# Sequence changes in a nanobody against a Rieske domain-containing protein

The surface covered by this binder is a patch of strands and loops on a Rieske domain-containing protein from Euarchontoglires. The binder is a nanobody, a single antibody domain that reaches its target mainly through three loops, CDR1 to CDR3. Structures and outcomes alike are computed: the effect of each edit is inferred from how a structure prediction model rates the interface, not measured.

Target sequence: MTASYAAQPQIKHVRGFRPSMDPGISEQDDEKKYTSVCVGREEDIRKSERMTAVVHDREVVIFYHKGEYHAMDIRCYHSGGPLHLGEIEDFNGQSCIVCPWHKYKITLATGEGLYQSINPKDPSARPKWCSKGVKQRIHTVTVDNGNIYVTLSKEPFKCDSDFYATGEFKVIRSSS

Starting binder sequence: EVQLVESGGGLVQAGGSLRLSCVASGIELDDGLTAWYRQPPGNERDWVATIQFDETTYADSVKGRFTVSRDNAKNTLYLQMNSLEPEDTATYYCWDLEENIWGQGTLVTVSS

Residues are numbered sequentially along each chain, not by an antibody scheme. On the target, the patch combines strand residues (Lys103 to Lys105, Leu114 to Gln116, Lys132) with loop residues (His78, His102, Ile118 to Pro120, Pro123, Ser124, Pro127). It is mixed in character, with lysines and histidines on one side and Ile118 and the prolines on the other.

In the starting model, the binder's CDR2 covers the polar side. Gln52 hydrogen-bonds to the backbone of target Gln116, Phe53 lies against Lys103, Tyr104 and Tyr115, Asp54 hydrogen-bonds to His78 and Tyr104, and Glu55 pairs with Lys132 and Tyr104. Leu33 (CDR1), with Trp95 and Leu97 (CDR3), covers the greasier side. Framework residues Tyr37, Trp47 and Trp102 meet Pro120 and Pro123. This design is the first baseline.

## 1. L97P

When L97P is modeled, the complex with the target is predicted to be stabilized, and the edit joins the baseline. Position 97 lies in CDR3, where the leucine touches Gln116, Ile118 and Pro127. The smaller proline keeps Ile118 and Pro127 but gives up Gln116. Neighboring Glu98 now hydrogen-bonds to Gln116, and this polar contact may more than repay the lost packing.

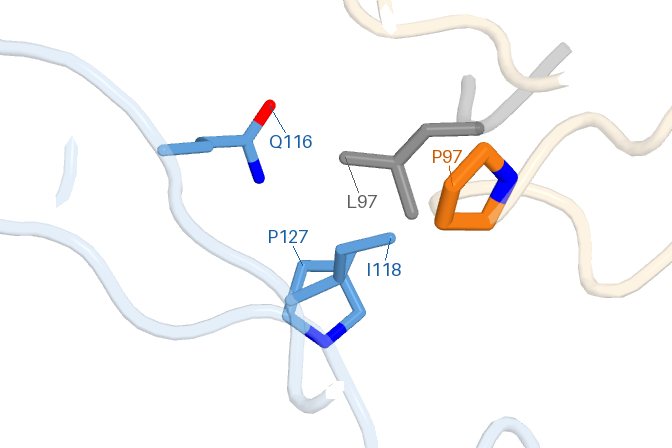
L97P in CDR3, with target residues Gln116, Ile118 and Pro127; old side chain gray, new one orange, target blue. Here and below, any dashes link polar atoms that lie close in one sampled model; some don't hold up in repeat predictions, and the text doesn't count them.

## 2. L33F, F53P and P97F

Against the running best, the combination of L33F, F53P and P97F likely loses on binding, and by a large margin; the baseline stands. In the baseline, Leu33 rests on Gln116 and Ile118, Phe53 on Lys103, Tyr104 and Tyr115, and Pro97 on Ile118 and Pro127. The model finds no reliable placement for the variant, so its new contacts cannot be read. F53P removes an aromatic ring from the middle of the patch, which may contribute, but the three edits cannot be separated.

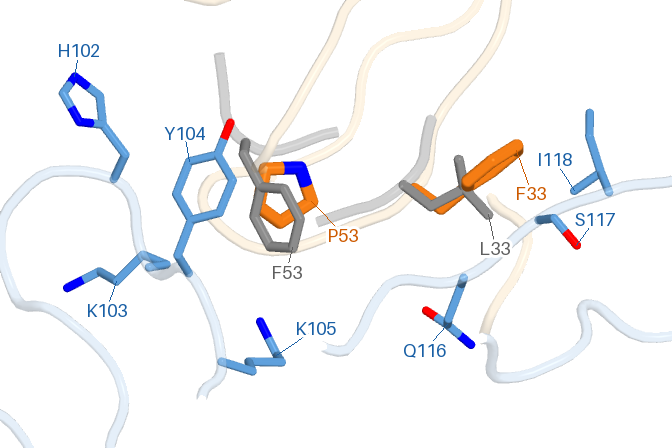
F53P and L33F, with the variant laid onto the earlier design's pose, near target residues His102 to Lys105 and Gln116 to Ile118.

## 3. F53E, P97L and E98Q

Affinity annotation (F53E, P97L and E98Q together): a large predicted decline from the running best, which is kept. P97L restores the starting leucine, E98Q swaps the acid that bonds to Gln116 for its neutral amide, and F53E puts a charge where a ring covered Lys103, Tyr104 and Tyr115. Nearby lysines might seem to welcome a glutamate, yet the predicted pose is not dependable. One possible reason is that charge does not replace the ring's broad nonpolar surface, though the blame may be shared.

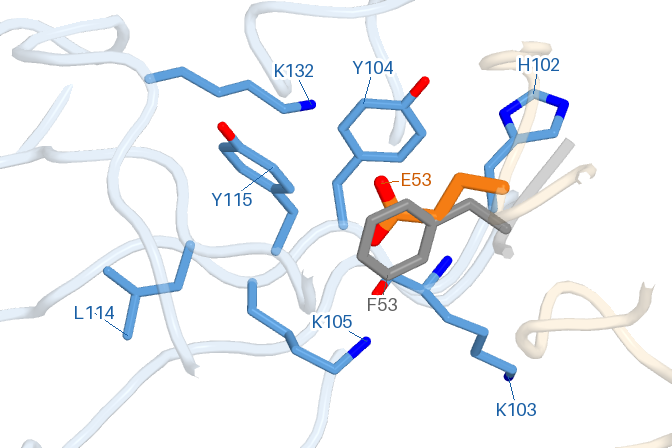
F53E in CDR2, with target residues including Lys103, Tyr104, Tyr115 and Lys132.

## 4. Q52R, F53N and D54Q

When Q52R, F53N and D54Q are modeled together, the complex is predicted to be strongly destabilized, so the baseline does not move. These are three consecutive CDR2 residues. Before the edits, Gln52 bonds to the backbone of Gln116 and touches Tyr115, Phe53 covers Lys103, Tyr104 and Tyr115, and Asp54 bonds to His78 and Tyr104. Afterward, the model commits to no clear arrangement. The set adds a positive charge and removes a negative one beside a lysine-bearing surface, a plausible source of trouble, but no single edit can be singled out.

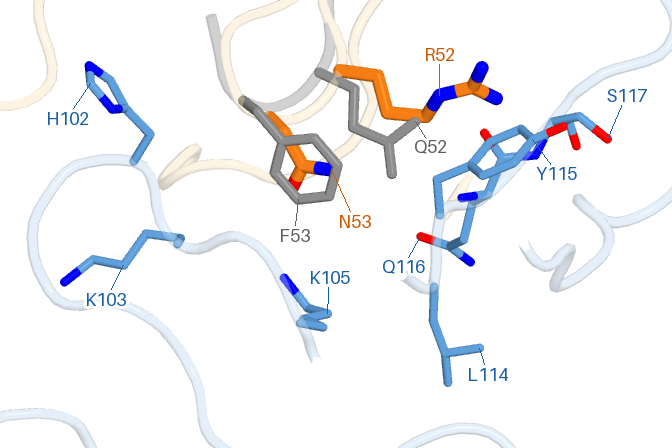
F53N and Q52R, with the variant laid onto the earlier design's pose, near target residues including Lys103, Lys105, Tyr115 and Gln116.

## 5. F53L

Against the running best, F53L likely loses on binding, a plain rather than a drastic setback, and the baseline keeps its phenylalanine. This variant tests position 53 alone. Leucine still lies against Lys103 and Tyr104 but no longer reaches Tyr115. It is nonpolar like phenylalanine, but smaller and without a ring, which probably explains the lost contact and the weaker prediction.

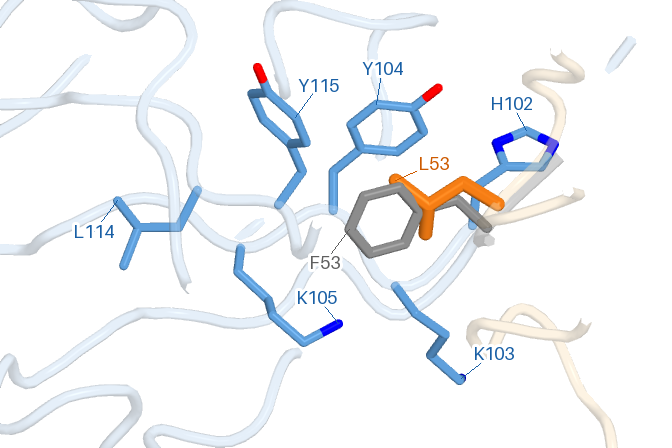
F53L in CDR2, with target residues including Lys103, Tyr104 and Tyr115.

## 6. W95F

Affinity annotation (W95F): no clear predicted departure from the running best, so the baseline retains Trp95. In CDR3, this tryptophan packs against Ile118 and Pro123. Phenylalanine keeps Pro123 and loses Ile118. An aromatic ring on the proline may be most of what this position needs, with the larger side chain adding little.

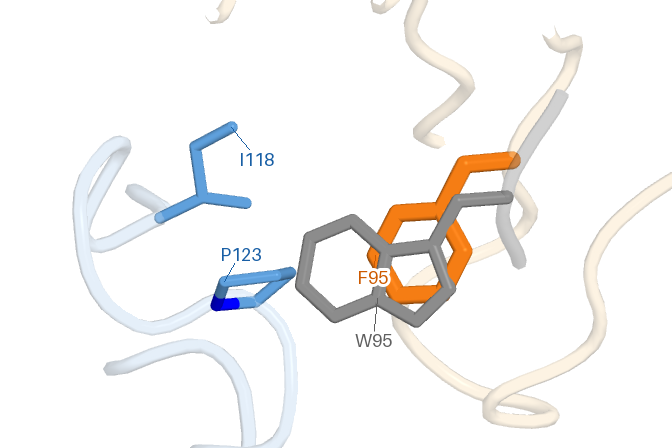
W95F in CDR3, with target residues Ile118 and Pro123.

## 7. L33R

When L33R is modeled, the complex is predicted to be strongly destabilized, and the baseline is unchanged. Leu33 sits in CDR1 against Gln116 and Ile118. With arginine there, the binder settles on a different part of the target, where Arg33 forms a salt bridge with Asp44, touches Met51, and hydrogen-bonds to the backbone of Val39 and Thr52. Those contacts look respectable in isolation, but they belong to another pose. A long, charged side chain is probably a poor substitute for leucine beside Ile118.

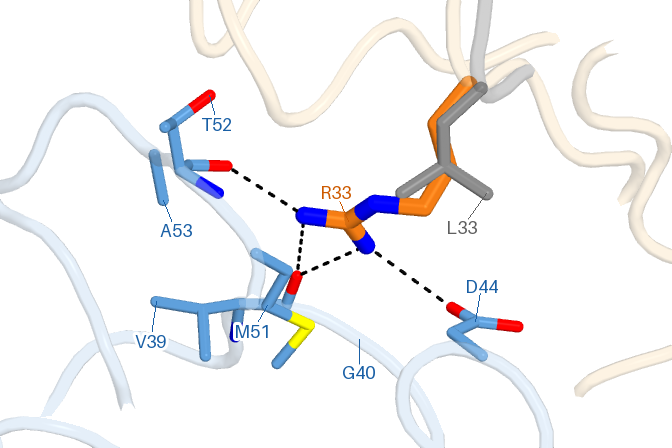
L33R, with the old binder laid onto the new pose, near target residues including Val39, Asp44, Met51 and Thr52.

## 8. D30N, D54L and E55D

Against the running best, D30N, D54L and E55D together likely lose on binding, by a wide margin, and none is carried forward. Asp30 in CDR1 has only a marginal contact with Lys103, and Asn30 has no lasting one. Asp55, though shorter than glutamate, still pairs with Lys132 and bonds to Tyr104. The clearest change is at position 54: Leu54 touches His78 and His102, but the bond to His78 is gone and the one to Tyr104 now comes from the binder's backbone. Losing the acid beside the histidine may matter, although the combination does not prove it.

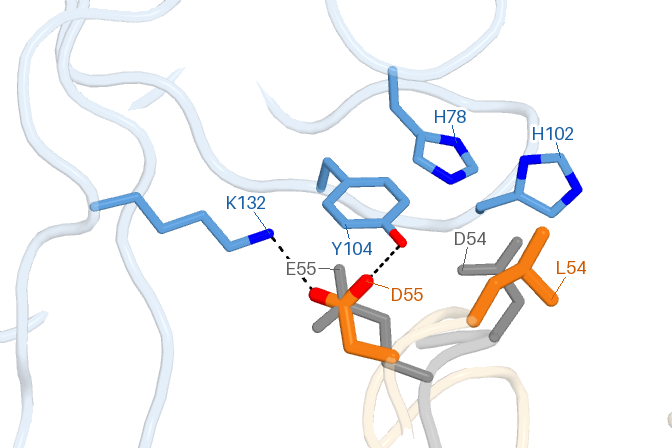
D54L and E55D in CDR2, with target residues His78, His102, Tyr104 and Lys132.

## 9. E55I

Affinity annotation (E55I): a large predicted decline from the running best, and Glu55 stays in the baseline. Glu55, in CDR2, forms a salt bridge with Lys132 and both bonds to and packs against Tyr104. Isoleucine keeps only a faint contact with Lys132, and the bond between the binder's Glu98 and Gln116 disappears as well. An uncharged, nonpolar side chain cannot pair with the lysine, which is the likeliest reason for the drop.

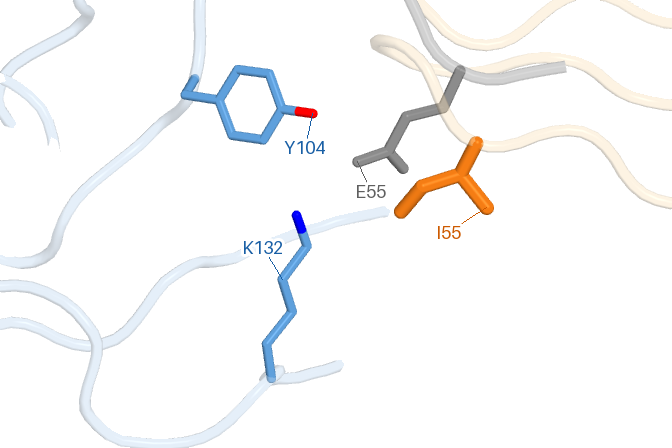
E55I in CDR2, with target residues Tyr104 and Lys132.

## 10. Q52F

When Q52F is modeled, the complex is predicted to be strongly destabilized, so the baseline keeps glutamine. Gln52 lies in CDR2 over Tyr115 and Gln116, and its side chain bonds to the backbone of Gln116. Phenylalanine is aromatic but cannot make that hydrogen bond, and the model no longer offers a trustworthy pose. The missing polar group is a reasonable explanation.

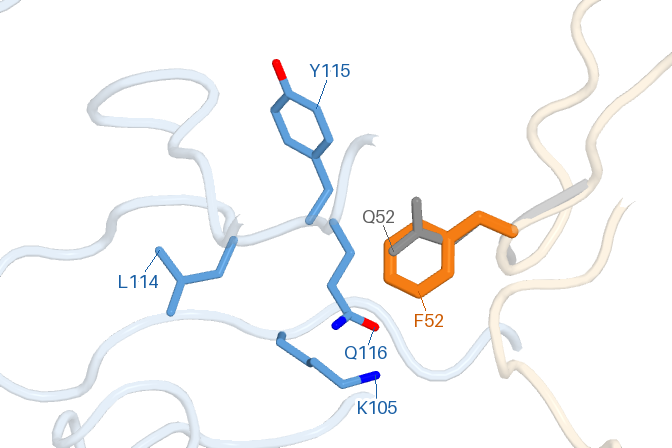
Q52F, with the variant laid onto the earlier design's pose, near target residues Lys105, Leu114, Tyr115 and Gln116.

## 11. E99D

Against the running best, E99D likely ties on binding, and the baseline is left as it was. Position 99 is in CDR3 but has no lasting contact with the target, either as glutamate or as aspartate. The edit keeps the negative charge and shortens the side chain, so a neutral prediction fits a residue outside the contact surface.

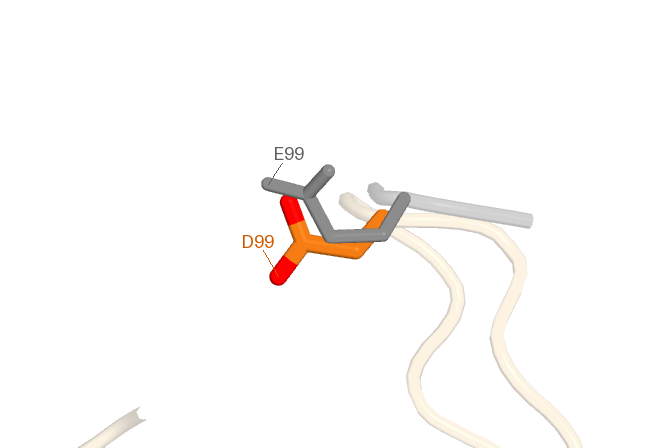
E99D in CDR3, where no target residue is close enough to be drawn.

## 12. D54H

Affinity annotation (D54H): a plain predicted decline from the running best, so Asp54 remains. In CDR2, Asp54 hydrogen-bonds to His78 and Tyr104 and packs on His102. His54 touches both target histidines and bonds to His102, but the bonds to His78 and Tyr104 are lost. Histidine lacks aspartate's negative charge, which probably suits this histidine-rich corner better.

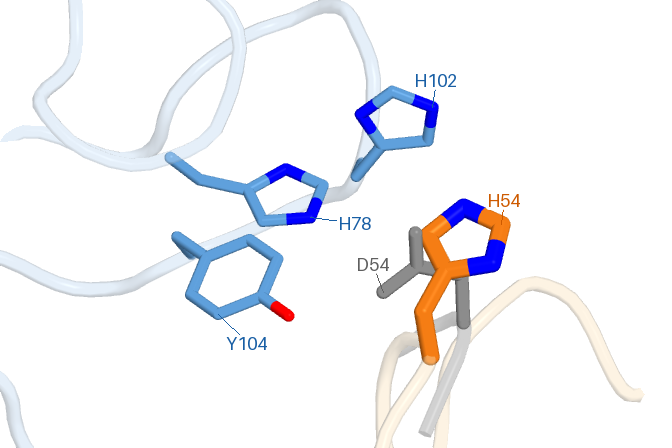
D54H in CDR2, with target residues His78, His102 and Tyr104.

## 13. L33I, F53L and E55P

When L33I, F53L and E55P are modeled together, the complex is predicted to be strongly destabilized, and the baseline holds. Ile33 still covers Gln116 and Ile118, and Leu53 reaches His102, Lys103 and Tyr104 but not Tyr115. Pro55 has no steady contact, so the links to Lys132 and Tyr104 vanish. The bonds from Asp54 to His78 and from Glu98 to Gln116 go too. Loss of the acid at position 55 may weigh heavily, but the shares cannot be divided.

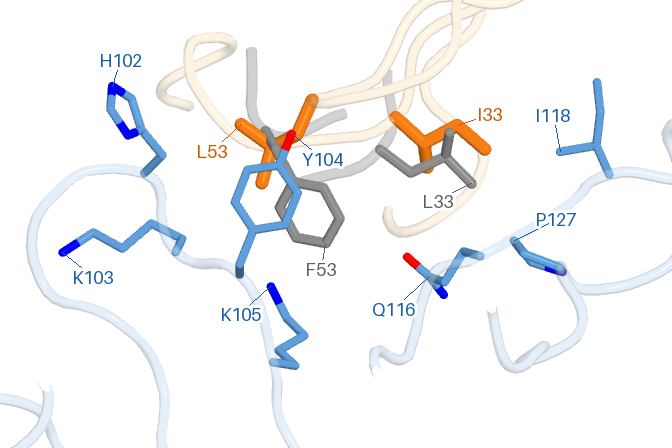
F53L and L33I, with target residues including Lys103, Tyr104, Gln116 and Ile118.

## 14. D31G, T34N and W95F

Against the running best, D31G, T34N and W95F together likely win on binding, and all three enter the baseline. In CDR1, Asp31 packs on His102 and Lys103, while Gly31 only grazes them. Position 34 has no steady target contact before or after. In CDR3, Phe95 keeps Pro123 and gives up Ile118, as it did when tested alone without a clear effect. The gain therefore probably depends on D31G, T34N or the combination, and the contacts do not explain it.

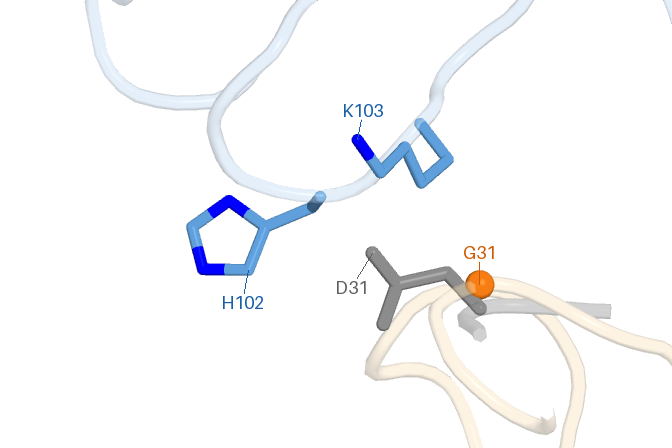
D31G in CDR1, with the old binder laid onto the new pose, near target residues His102 and Lys103.

## 15. D30N

Affinity annotation (D30N): no clear predicted departure from the running best, and Asp30 is retained. In the current baseline, this CDR1 aspartate packs on Lys103 and forms a salt bridge with it. Asn30 keeps the packing but, being neutral, loses the salt bridge. That pairing apparently adds little to the prediction.

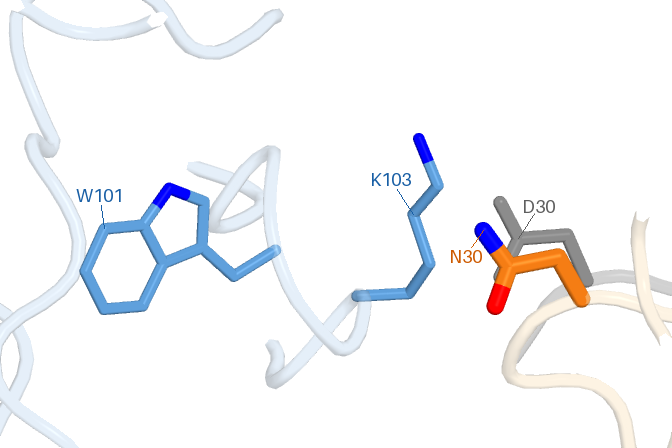
D30N in CDR1, with target residues Trp101 and Lys103.

## The final design

The best design overall is the variant from trial 14, which carries L97P, D31G, T34N and W95F. Its interface is confidently modeled and is predicted to be far better than that of the starting design.

Final binder sequence: EVQLVESGGGLVQAGGSLRLSCVASGIELDGGLNAWYRQPPGNERDWVATIQFDETTYADSVKGRFTVSRDNAKNTLYLQMNSLEPEDTATYYCFDPEENIWGQGTLVTVSS

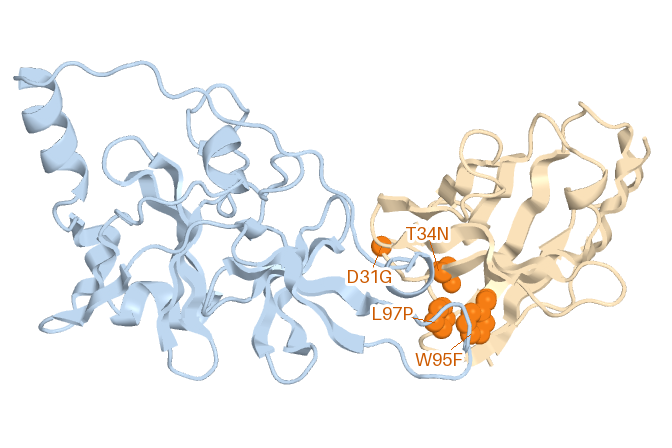
The whole final complex, target pale blue and binder pale orange, with the side chains that differ from the start as orange spheres.

## What this target wants from a binder

The predictions favor a CDR2 that keeps its mix of side chains. Position 52 needs a polar residue able to bond to the backbone of Gln116; glutamine does this, and phenylalanine fares badly. Position 53 favors a phenylalanine ring across Lys103, Tyr104 and Tyr115. Leucine alone is worse, and proline, glutamate and asparagine appear only in failed combinations. Positions 54 and 55 favor acids, aspartate facing His78 and Tyr104, and glutamate facing Lys132 and Tyr104. Histidine at 54 and isoleucine at 55 each weaken the prediction.

On the greasier side, position 33 favors leucine against Gln116 and Ile118, and arginine there should be avoided. Phenylalanine and isoleucine remain unresolved, having been tried only alongside other edits. Position 95 accepts tryptophan or phenylalanine against Pro123. Position 97 favors proline over leucine, with Glu98 beside it bonding to Gln116. The framework contacts of Tyr37, Trp47 and Trp102 with the target's prolines were never varied, so their importance is untested.

Not every contact counts equally. Losing the salt bridge from position 30 to Lys103 changes little, whereas replacing Glu55, which pairs with Lys132, with isoleucine costs a great deal. Glycine at 31 and asparagine at 34 came with a predicted gain, but their separate effects are unknown.